User: The target is NrdH-redoxin from Kocuria.

Target sequence: MSTLPAGPAVTLLTRPGCHLCEAARAAVARVTGDLGLGWTELDVDQDPELARRHAEEIPVVLVDGVPRDFWQIDERRLTRLLRERLAG

Starting minibinder: SRKRRALRRLRRVIRKFRRGNDKGNEKMLEEAARDFEEVIERLLSPPLRRKFRRAMEEVRGDYDEYQYLAKLAIRDVMEEQ

Modelled complex:
Amino acid sequence: MSTLPAGPAVTLLTRPGCHLCEAARAAVARVTGDLGLGWTELDVDQDPELARRHAEEIPVVLVDGVPRDFWQIDERRLTRLLRERLAG
Amino acid sequence: SRKRRALRRLRRVIRKFRRGNDKGNEKMLEEAARDFEEVIERLLSPPLRRKFRRAMEEVRGDYDEYQYLAKLAIRDVMEEQ
């Protein structure tokens, strides 16, 4: 098994009833799929601190725990950010 | 109000950046950048004006980053007192 980094961790924060979340899931799945990366989804209602912190900006994409985009996800920009992480 | 006007203009700016980026339309992107600069200078509070003036300079015409900055500006304007 390679000891190389597993690649950037991509997390999408969502909430039940969120109108933008389905499009955000599709966007993240497309970008990560094209790059051979996995991603995870976290329901912010399962973590009260996250829910309070992000209440007005769901859905949020985190890369290695850092918010990188929110609301309508810019796939072109996210692809570029992830490629930079993979090169480094 | 100034806040309501800023939000309306920023939403228009974001739509223009998105359309320009999607179509590769440099003229539309240049117009969106001028519109965003006008919002920064005329409608944002002094601390937000300083923040976004600096942020725009740092990304130097990277239109994907300008689109992201316009989204941040909406968030920050909404969160101001």
């Amino acid at each position: 098994m390679s000891t190389l980094p597993a690649g950037p961790a991509v997390t999408l924060l969502t909430r039940p009833g969120c109108h933008l979340c389905e499009a955000a899931r599709a966007a993240v799945a497309r970008v990560t799929g094209d790059l051979g990366l996995g991603w995870t989804e976290l329901d912010v209602d399962q973590d009260p601190e996250l829910a309070r912190r992000h209440a007005e900006e769901i859905p949020v994409v985190l890369v290695d725990g850092v918010p990188r985009d929110f609301w309508q996800i810019d796939e072109r920009r996210l692809t570029r950010l992830l490629r930079e992480r993979l090169a480094g | 109000s100034r806040k309501r006007r800023a939000l309306r203009r920023l939403r228009r700016v974001i739509r223009k950046f998105r359309r320009g980026n999607d179509k590769g339309n440099e003229k539309m992107l240049e117009e969106a950048a001028r519109d965003f600069e006008e919002v920064i200078e005329r409608l944002l509070s002094p601390p937000l004006r300083r923040k976004f003036r600096r942020a725009m300079e740092e990304v130097r015409g990277d239109y994907d980053e300008y689109q992201y900055l316009a989204k941040l500006a909406i968030r920050d304007v909404m969160e101001e007192q």

Advisor: Every structure and effect discussed here is a model's prediction, untested by experiment.

User: Consider D64K/K71R in the binder. Does this step raise, lower, or preserve binding?

Advisor: It lowers predicted binding sharply. In the starting design, binder Asp64 forms salt bridges with target Arg76 and Arg80, while binder Lys71 pairs with target Asp69 and hydrogen-bonds to the target backbone at Phe70 and Gln72. The variant cannot be placed reliably. Lys64 may repel the arginines, and Arg71 may fit poorly, but the effects are not separated. The starting design remains the parent.

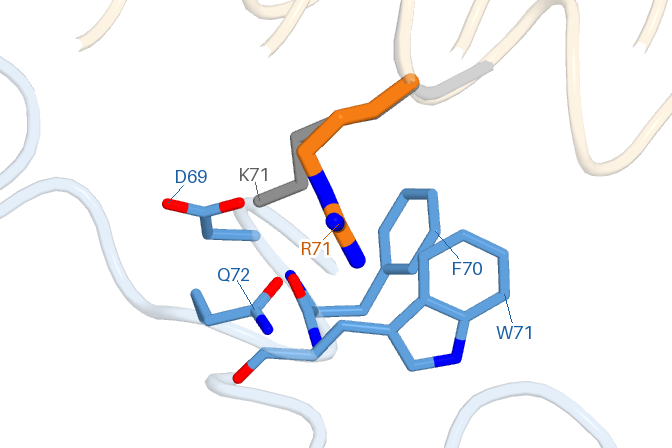
K71R laid onto the parent's pose, with the old side chain gray, the new one orange, and target Asp69, Phe70, Trp71 and Gln72 blue. The close-ups each come from a single predicted structure, whose polar contacts are dashed; a bond that most other predictions lack is treated as absent in the text.

User: Does R75D weaken or strengthen binding?

Advisor: It is predicted to weaken it greatly. Binder Arg75 forms a salt bridge with target Glu57 and rests against target Phe70. No dependable pose emerges with aspartate, which probably repels Glu57 and is too short to cover the ring. The parent stays.

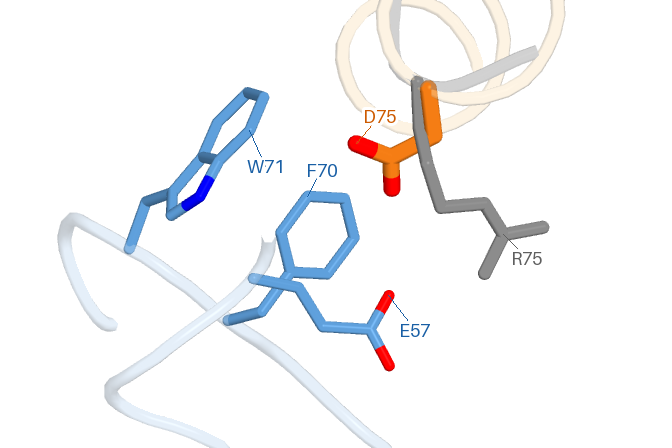
R75D overlaid on the parent's pose, near target Glu57, Phe70 and Trp71.

User: What's the verdict on K71F?

Advisor: Unfavourable, with much weaker predicted binding, so it is dropped. The variant's placement is uncertain, but phenylalanine cannot reproduce binder Lys71's salt bridge to target Asp69 or its hydrogen bonds to the target backbone. Despite its aromatic surroundings, this position seems to need the lysine's charged tip.

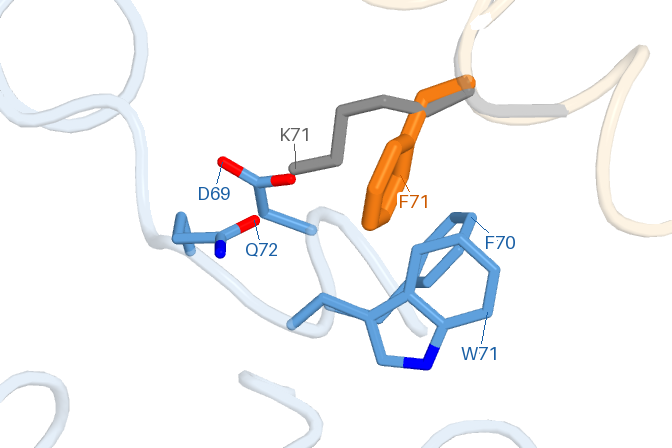
K71F overlaid on the parent's pose, among target Asp69, Phe70, Trp71 and Gln72.

User: Rate D62W as positive, negative, or null for affinity.

Advisor: Positive, by prediction. This binder loop position trades a salt bridge with target Arg80 for packing against it, plausibly because a broad aromatic ring suits arginine's flat, charged end. Elsewhere, binder Tyr68 gains contact with target Asp69, and binder Asp64 loses its bridge to target Arg76. This variant becomes the parent.

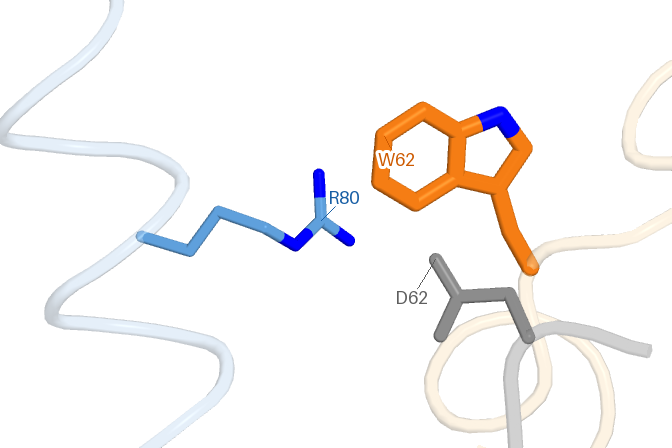
D62W beside target Arg80.

User: Does binding survive W62D/D64L intact?

Advisor: Yes, and it is predicted to improve. Binder Asp62 recovers its salt bridge with target Arg80. In helix 4, binder Leu64 gives up aspartate's bridge to that arginine and lies against target Arg76 and Arg80. This new parent differs from the start only by D64L, so leucine accounts for the gain over the start, perhaps by covering the arginines' hydrocarbon stems without placing an acid near target Asp74.

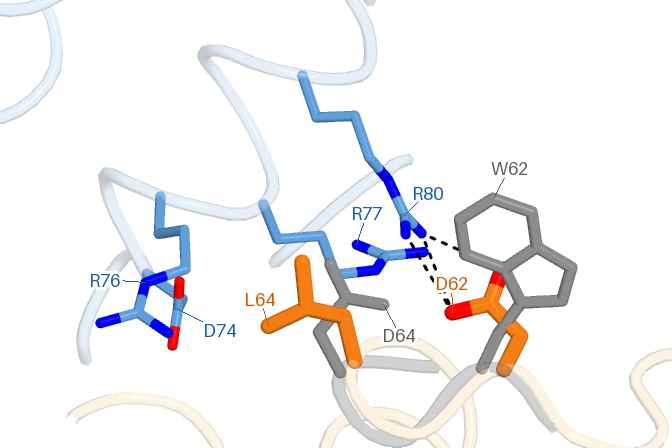
W62D/D64L with target Asp74, Arg76, Arg77 and Arg80.

User: Verdict on L64F/E65G?

Advisor: Strongly detrimental in the model, so the parent stays. Binder Leu64 packs against target Arg76 and Arg80, and binder Glu65 bridges to target Arg77 and Arg80. The variant has no trustworthy pose. Glycine removes the acid and may loosen helix 4, while phenylalanine may be too bulky; either could be responsible.

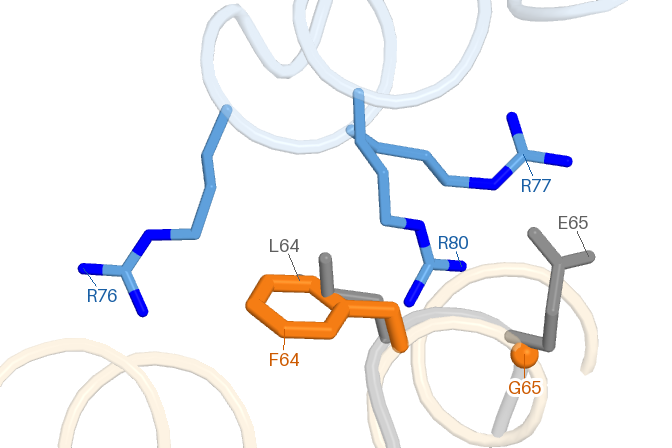
L64F/E65G laid onto the parent's pose, facing target Arg76, Arg77 and Arg80.

User: Consider E65S/K71G. Does it raise, lower, or preserve binding?

Advisor: It lowers computed binding greatly and is set aside. The substitutions remove the binder charges that pair with target Arg77 and Arg80 on one side and Asp69 on the other. No reliable complex is predicted, possibly because helix 4 loses its hold on both patches.

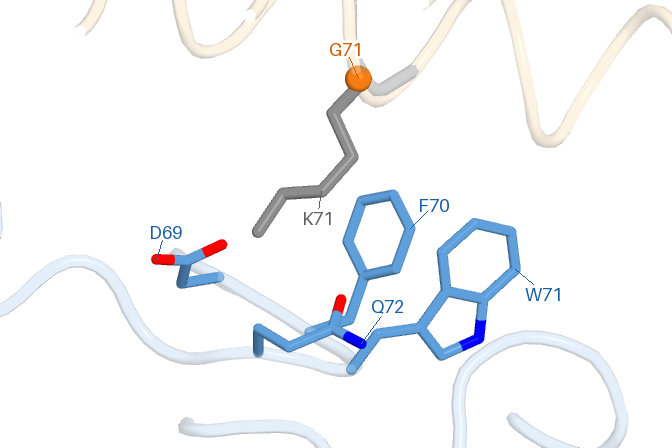
K71G overlaid on the parent's pose, with target Asp69, Phe70, Trp71 and Gln72.

User: Does E65W/R75I weaken or strengthen binding?

Advisor: It weakens modelled binding severely, leaving the parent in place. Binder Glu65 pairs with target Arg77 and Arg80, and binder Arg75 with target Glu57. Where the replacements would sit is unclear, but hydrophobic side chains would presumably leave those target charges less well compensated.

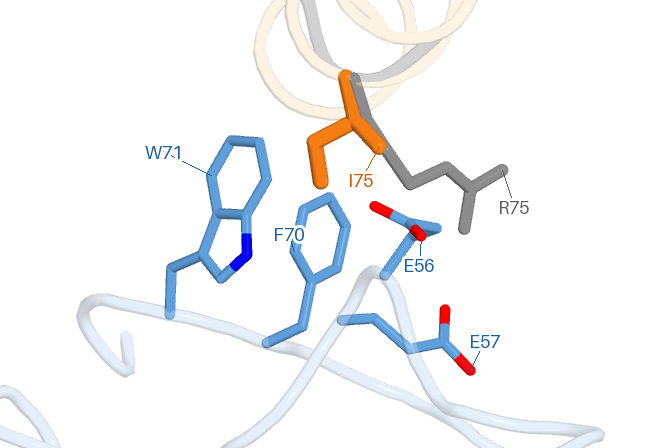
R75I laid onto the parent's pose, near target Glu56, Glu57, Phe70 and Trp71.

User: What's the verdict on N21L/D62H?

Advisor: Unfavourable, with far weaker binding expected, so neither is kept. Binder position 21, in helix 1, only grazes target Arg76 with either side chain. Binder His62 loses aspartate's bridge to target Arg80 and finds no lasting contact, and binder Gln67 loses a hydrogen bond to target Asp74. The loop substitution looks the likelier cause, though it is not isolated.

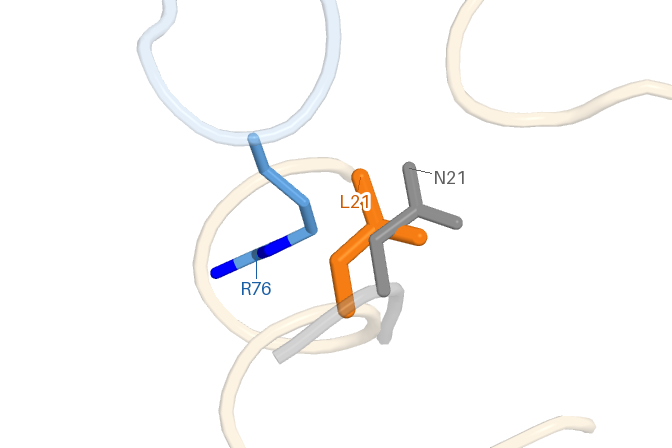
N21L beside target Arg76.

User: Rate D62Q/R75D as positive, negative, or null for affinity.

Advisor: Strongly negative, the model predicts, and the parent stays. The binder gives up the charges that pair with target Arg80 and Glu57, and its placement becomes uncertain. R75D was already very damaging alone, so this says little about glutamine at binder position 62.

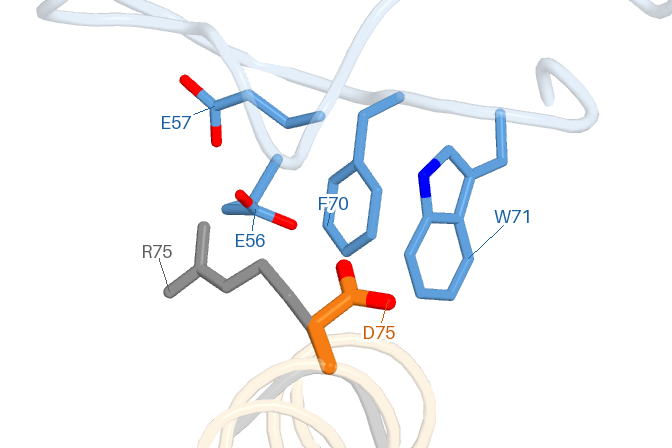
R75D overlaid on the parent's pose, with target Glu56, Glu57, Phe70 and Trp71.

User: Does binding survive L64E/K71I intact?

Advisor: No, predicted binding falls steeply, and the pair is dropped. Without a reliable pose, the reasons are inferred. Glutamate puts an acid back near target Asp74, where binder Leu64 offered nonpolar packing, and isoleucine cannot make binder Lys71's polar contacts with target Asp69 and the nearby backbone.

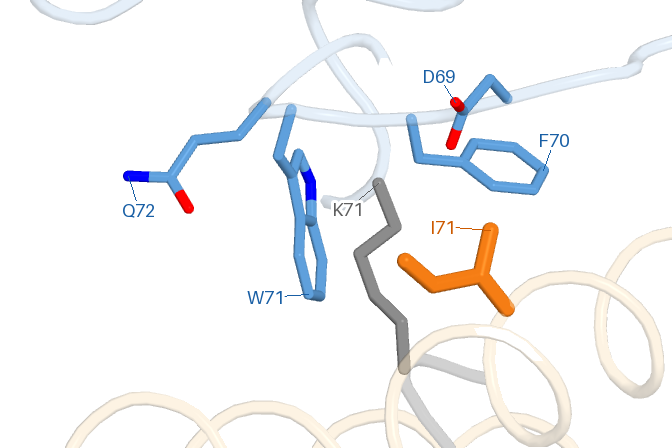
K71I with target Asp69, Phe70, Trp71 and Gln72.

User: Verdict on R2S/D22N?

Advisor: Neutral, with computed binding about the same. Binder position 2 makes no persistent target contact before or after. Binder position 22, also in helix 1, exchanges a salt bridge with target Arg76 for a hydrogen bond, suggesting that its charge is dispensable. The parent is retained.

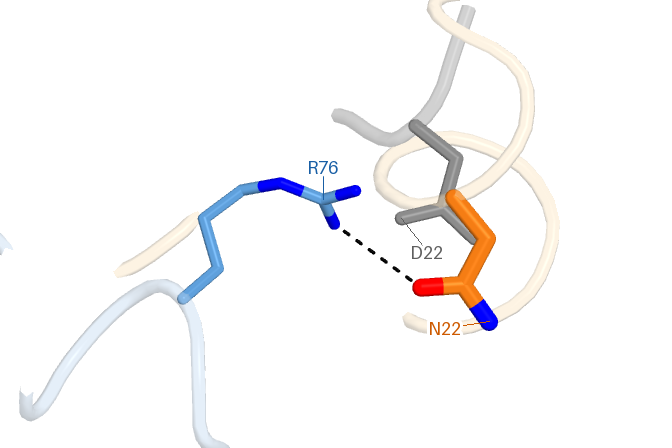
D22N beside target Arg76.

User: Consider R18D/E79R. Does it raise, lower, or preserve binding?

Advisor: It raises predicted binding. In helix 1, binder Arg18 has no stable target contact, whereas Asp18 makes a salt bridge and a backbone hydrogen bond with target Arg76. In helix 4, binder Glu79 sits near the like charge of target Glu56, whereas Arg79 bridges to target Glu56 and Glu57.

Binder Glu65 also gains packing against target Arg77, binder Gln67 moves its hydrogen bond from target Asp74 to Arg76, and binder Asp22 loses its bridge to that arginine. Both reversals appear to complement the local charge, though neither can be credited alone. Both pass into the new parent.

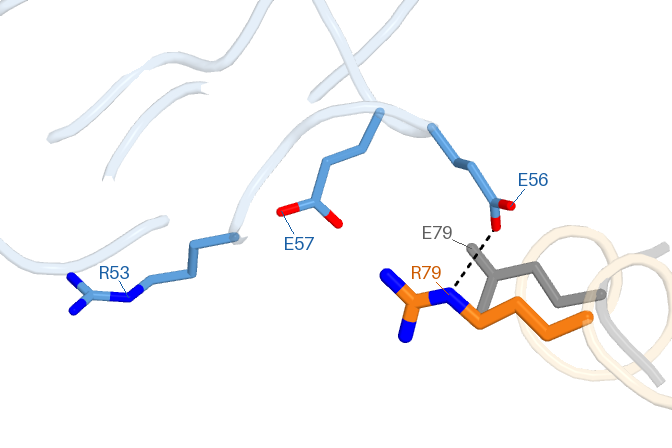
E79R with target Arg53, Glu56 and Glu57.

User: Does D62N weaken or strengthen binding?

Advisor: It is expected to weaken it greatly and is not kept. Binder Asn62 makes a hydrogen bond to target Arg80 in place of the salt bridge, and binder Asp18 and Gln67 lose their hydrogen bonds to target Arg76. Since the shape hardly changes, charge probably matters here. Tryptophan, in an earlier background, may have made up for the missing charge with packing that asparagine cannot offer.

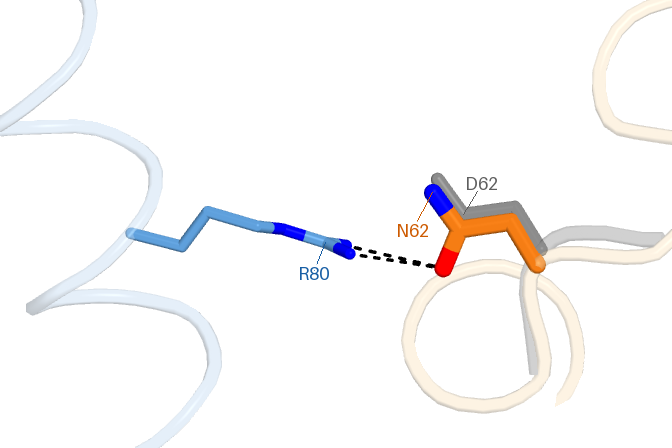
D62N beside target Arg80.

User: What's the verdict on Y68W/K71Q?

Advisor: Unfavourable, with weaker predicted binding, so the parent stays. Binder Trp68 keeps tyrosine's contacts with target Arg68, Phe70 and Arg77 and adds Asp69. Binder Gln71 still hydrogen-bonds to the backbone of target Phe70, but loses the bond to target Gln72 and trades the salt bridge with target Asp69 for a hydrogen bond. That loss may outweigh the added packing, although tryptophan's own effect is unknown.

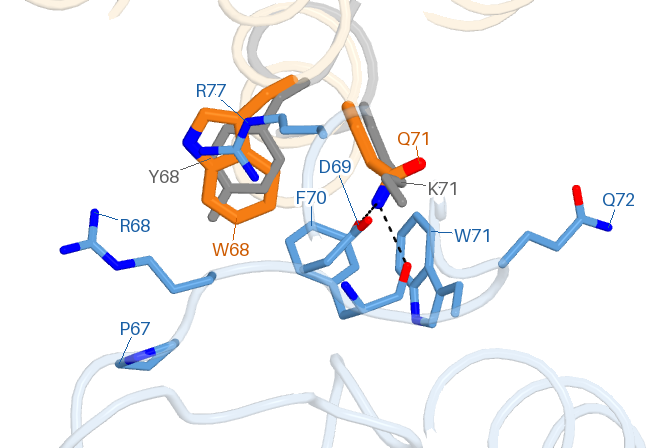
Y68W/K71Q with target Arg68, Asp69, Phe70, Trp71, Gln72 and Arg77.

User: Rate D22E/E65K as positive, negative, or null for affinity.

Advisor: Very negative, by prediction, and neither carries forward. The binder shifts: its Lys65 lies against target Val66 instead of pairing with Arg77 and Arg80, and its Glu22 meets target Arg80, where Asp22 only brushed Arg76. Binder Asp62 loses its salt bridge, and binder Asp18 switches from target Arg76 to Arg77. Repulsion between the lysine and the arginines could drive this rearrangement.

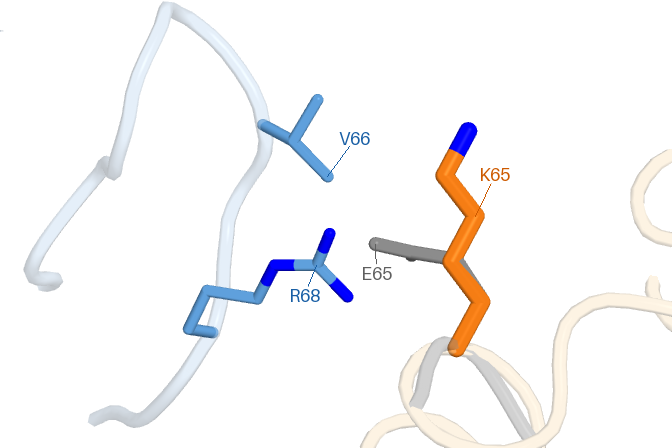
E65K with the parent laid onto the new pose, near target Val66 and Arg68.

User: Does binding survive D18V/E65V intact?

Advisor: No, it weakens drastically in the model, so the parent stands. Binder Asp18 and Glu65 together engage target Arg76, Arg77 and Arg80, and the variant finds no convincing pose. Valine cannot form those salt bridges, and its branched side chain may also sit poorly in the helices.

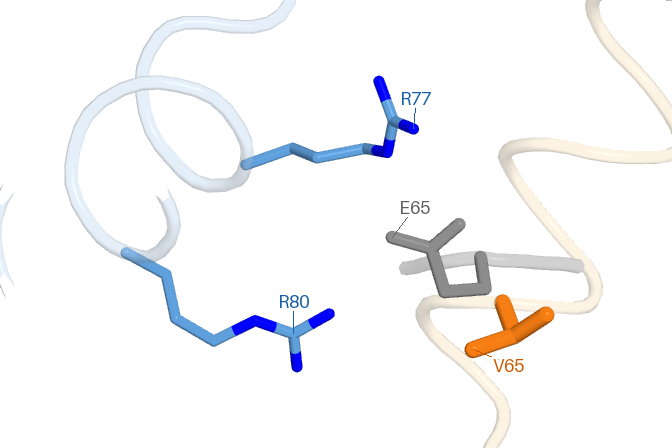
E65V overlaid on the parent's pose, facing target Arg77 and Arg80.

User: Verdict on D22S/L64F?

Advisor: Highly detrimental to predicted binding, and not retained. Binder position 22 still only skims target Arg76, and binder Phe64 touches target Arg76, Arg77 and Arg80 as leucine does. However, binder Asp18 and Gln67 lose their hydrogen bonds to target Arg76, and binder Glu65 loses its packing against target Arg77. The larger ring may disturb its neighbours, though a role for serine is not excluded.

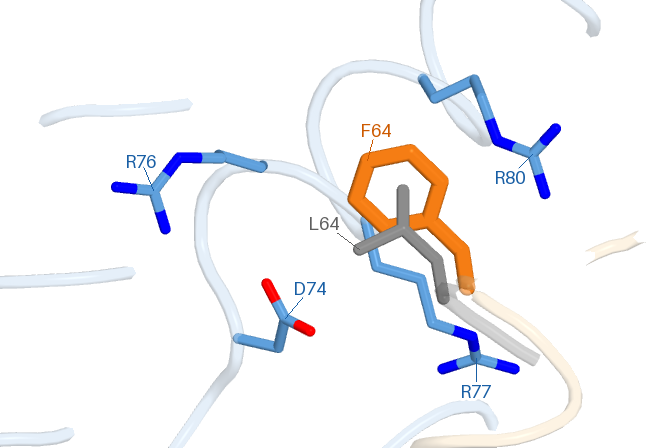
L64F among target Asp74, Arg76, Arg77 and Arg80.

User: Consider D22Q/E65D. Does it raise, lower, or preserve binding?

Advisor: It lowers modelled binding sharply, so the parent is unchanged. Binder position 22 stays at the fringe of target Arg76, and binder Asp65 keeps the bridges to target Arg77 and Arg80. Binder Asp18 and Gln67 again lose their hydrogen bonds to target Arg76. The shorter acid may strain the fit, but the contacts do not fully explain so large a drop.

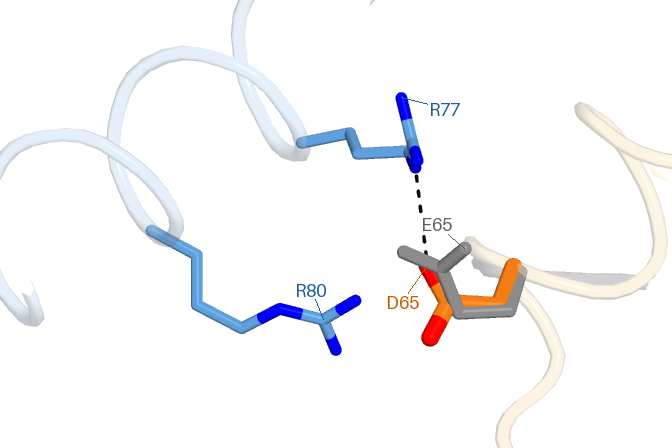
E65D with target Arg77 and Arg80.

User: Which design ranks best overall?

Advisor: The one carrying R18D/D64L/E79R, whose predicted binding is far better than the start's and whose interface is modelled with confidence.

Its sequence: SRKRRALRRLRRVIRKFDRGNDKGNEKMLEEAARDFEEVIERLLSPPLRRKFRRAMEEVRGDYLEYQYLAKLAIRDVMREQ

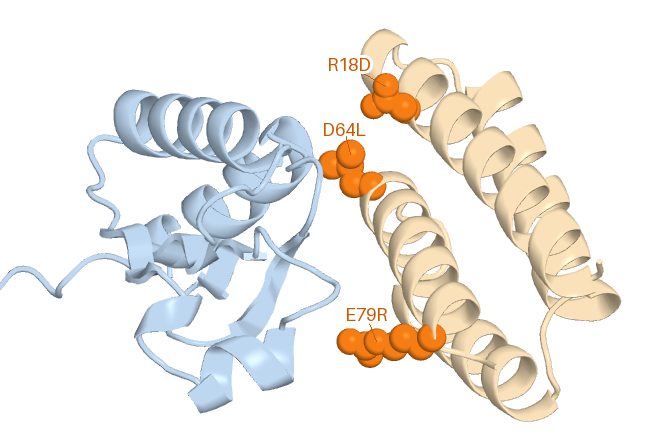
The whole final complex, with the target pale blue, the binder pale orange and the side chains that differ from the start as orange spheres.

User: What does this target want from a binder?

Advisor: The predictions favour acids around the target's Arg76, Arg77 and Arg80: binder Asp18, Asp62 and Glu65, with a medium-sized nonpolar Leu64 against the arginines and Gln67 hydrogen-bonding alongside. Tryptophan is also favoured at binder position 62, though it is seen only together with Asp64.

In the middle, they favour binder Lys71, which reaches target Asp69 and the neighbouring backbone. Binder Tyr68 and Leu72 cover target Phe70, and binder Ile74 covers target Trp71, although no step isolates their contributions. At the far end, they favour long basic side chains, binder Arg75 and Arg79, facing the acidic patch of target Glu56 and Glu57.

They argue against placing like charges opposite either patch, replacing binder Lys71 or Arg75, or putting a neutral polar residue at binder position 62. On the evidence of paired substitutions, they also disfavour phenylalanine at binder position 64 and every replacement tried for Glu65, even aspartate.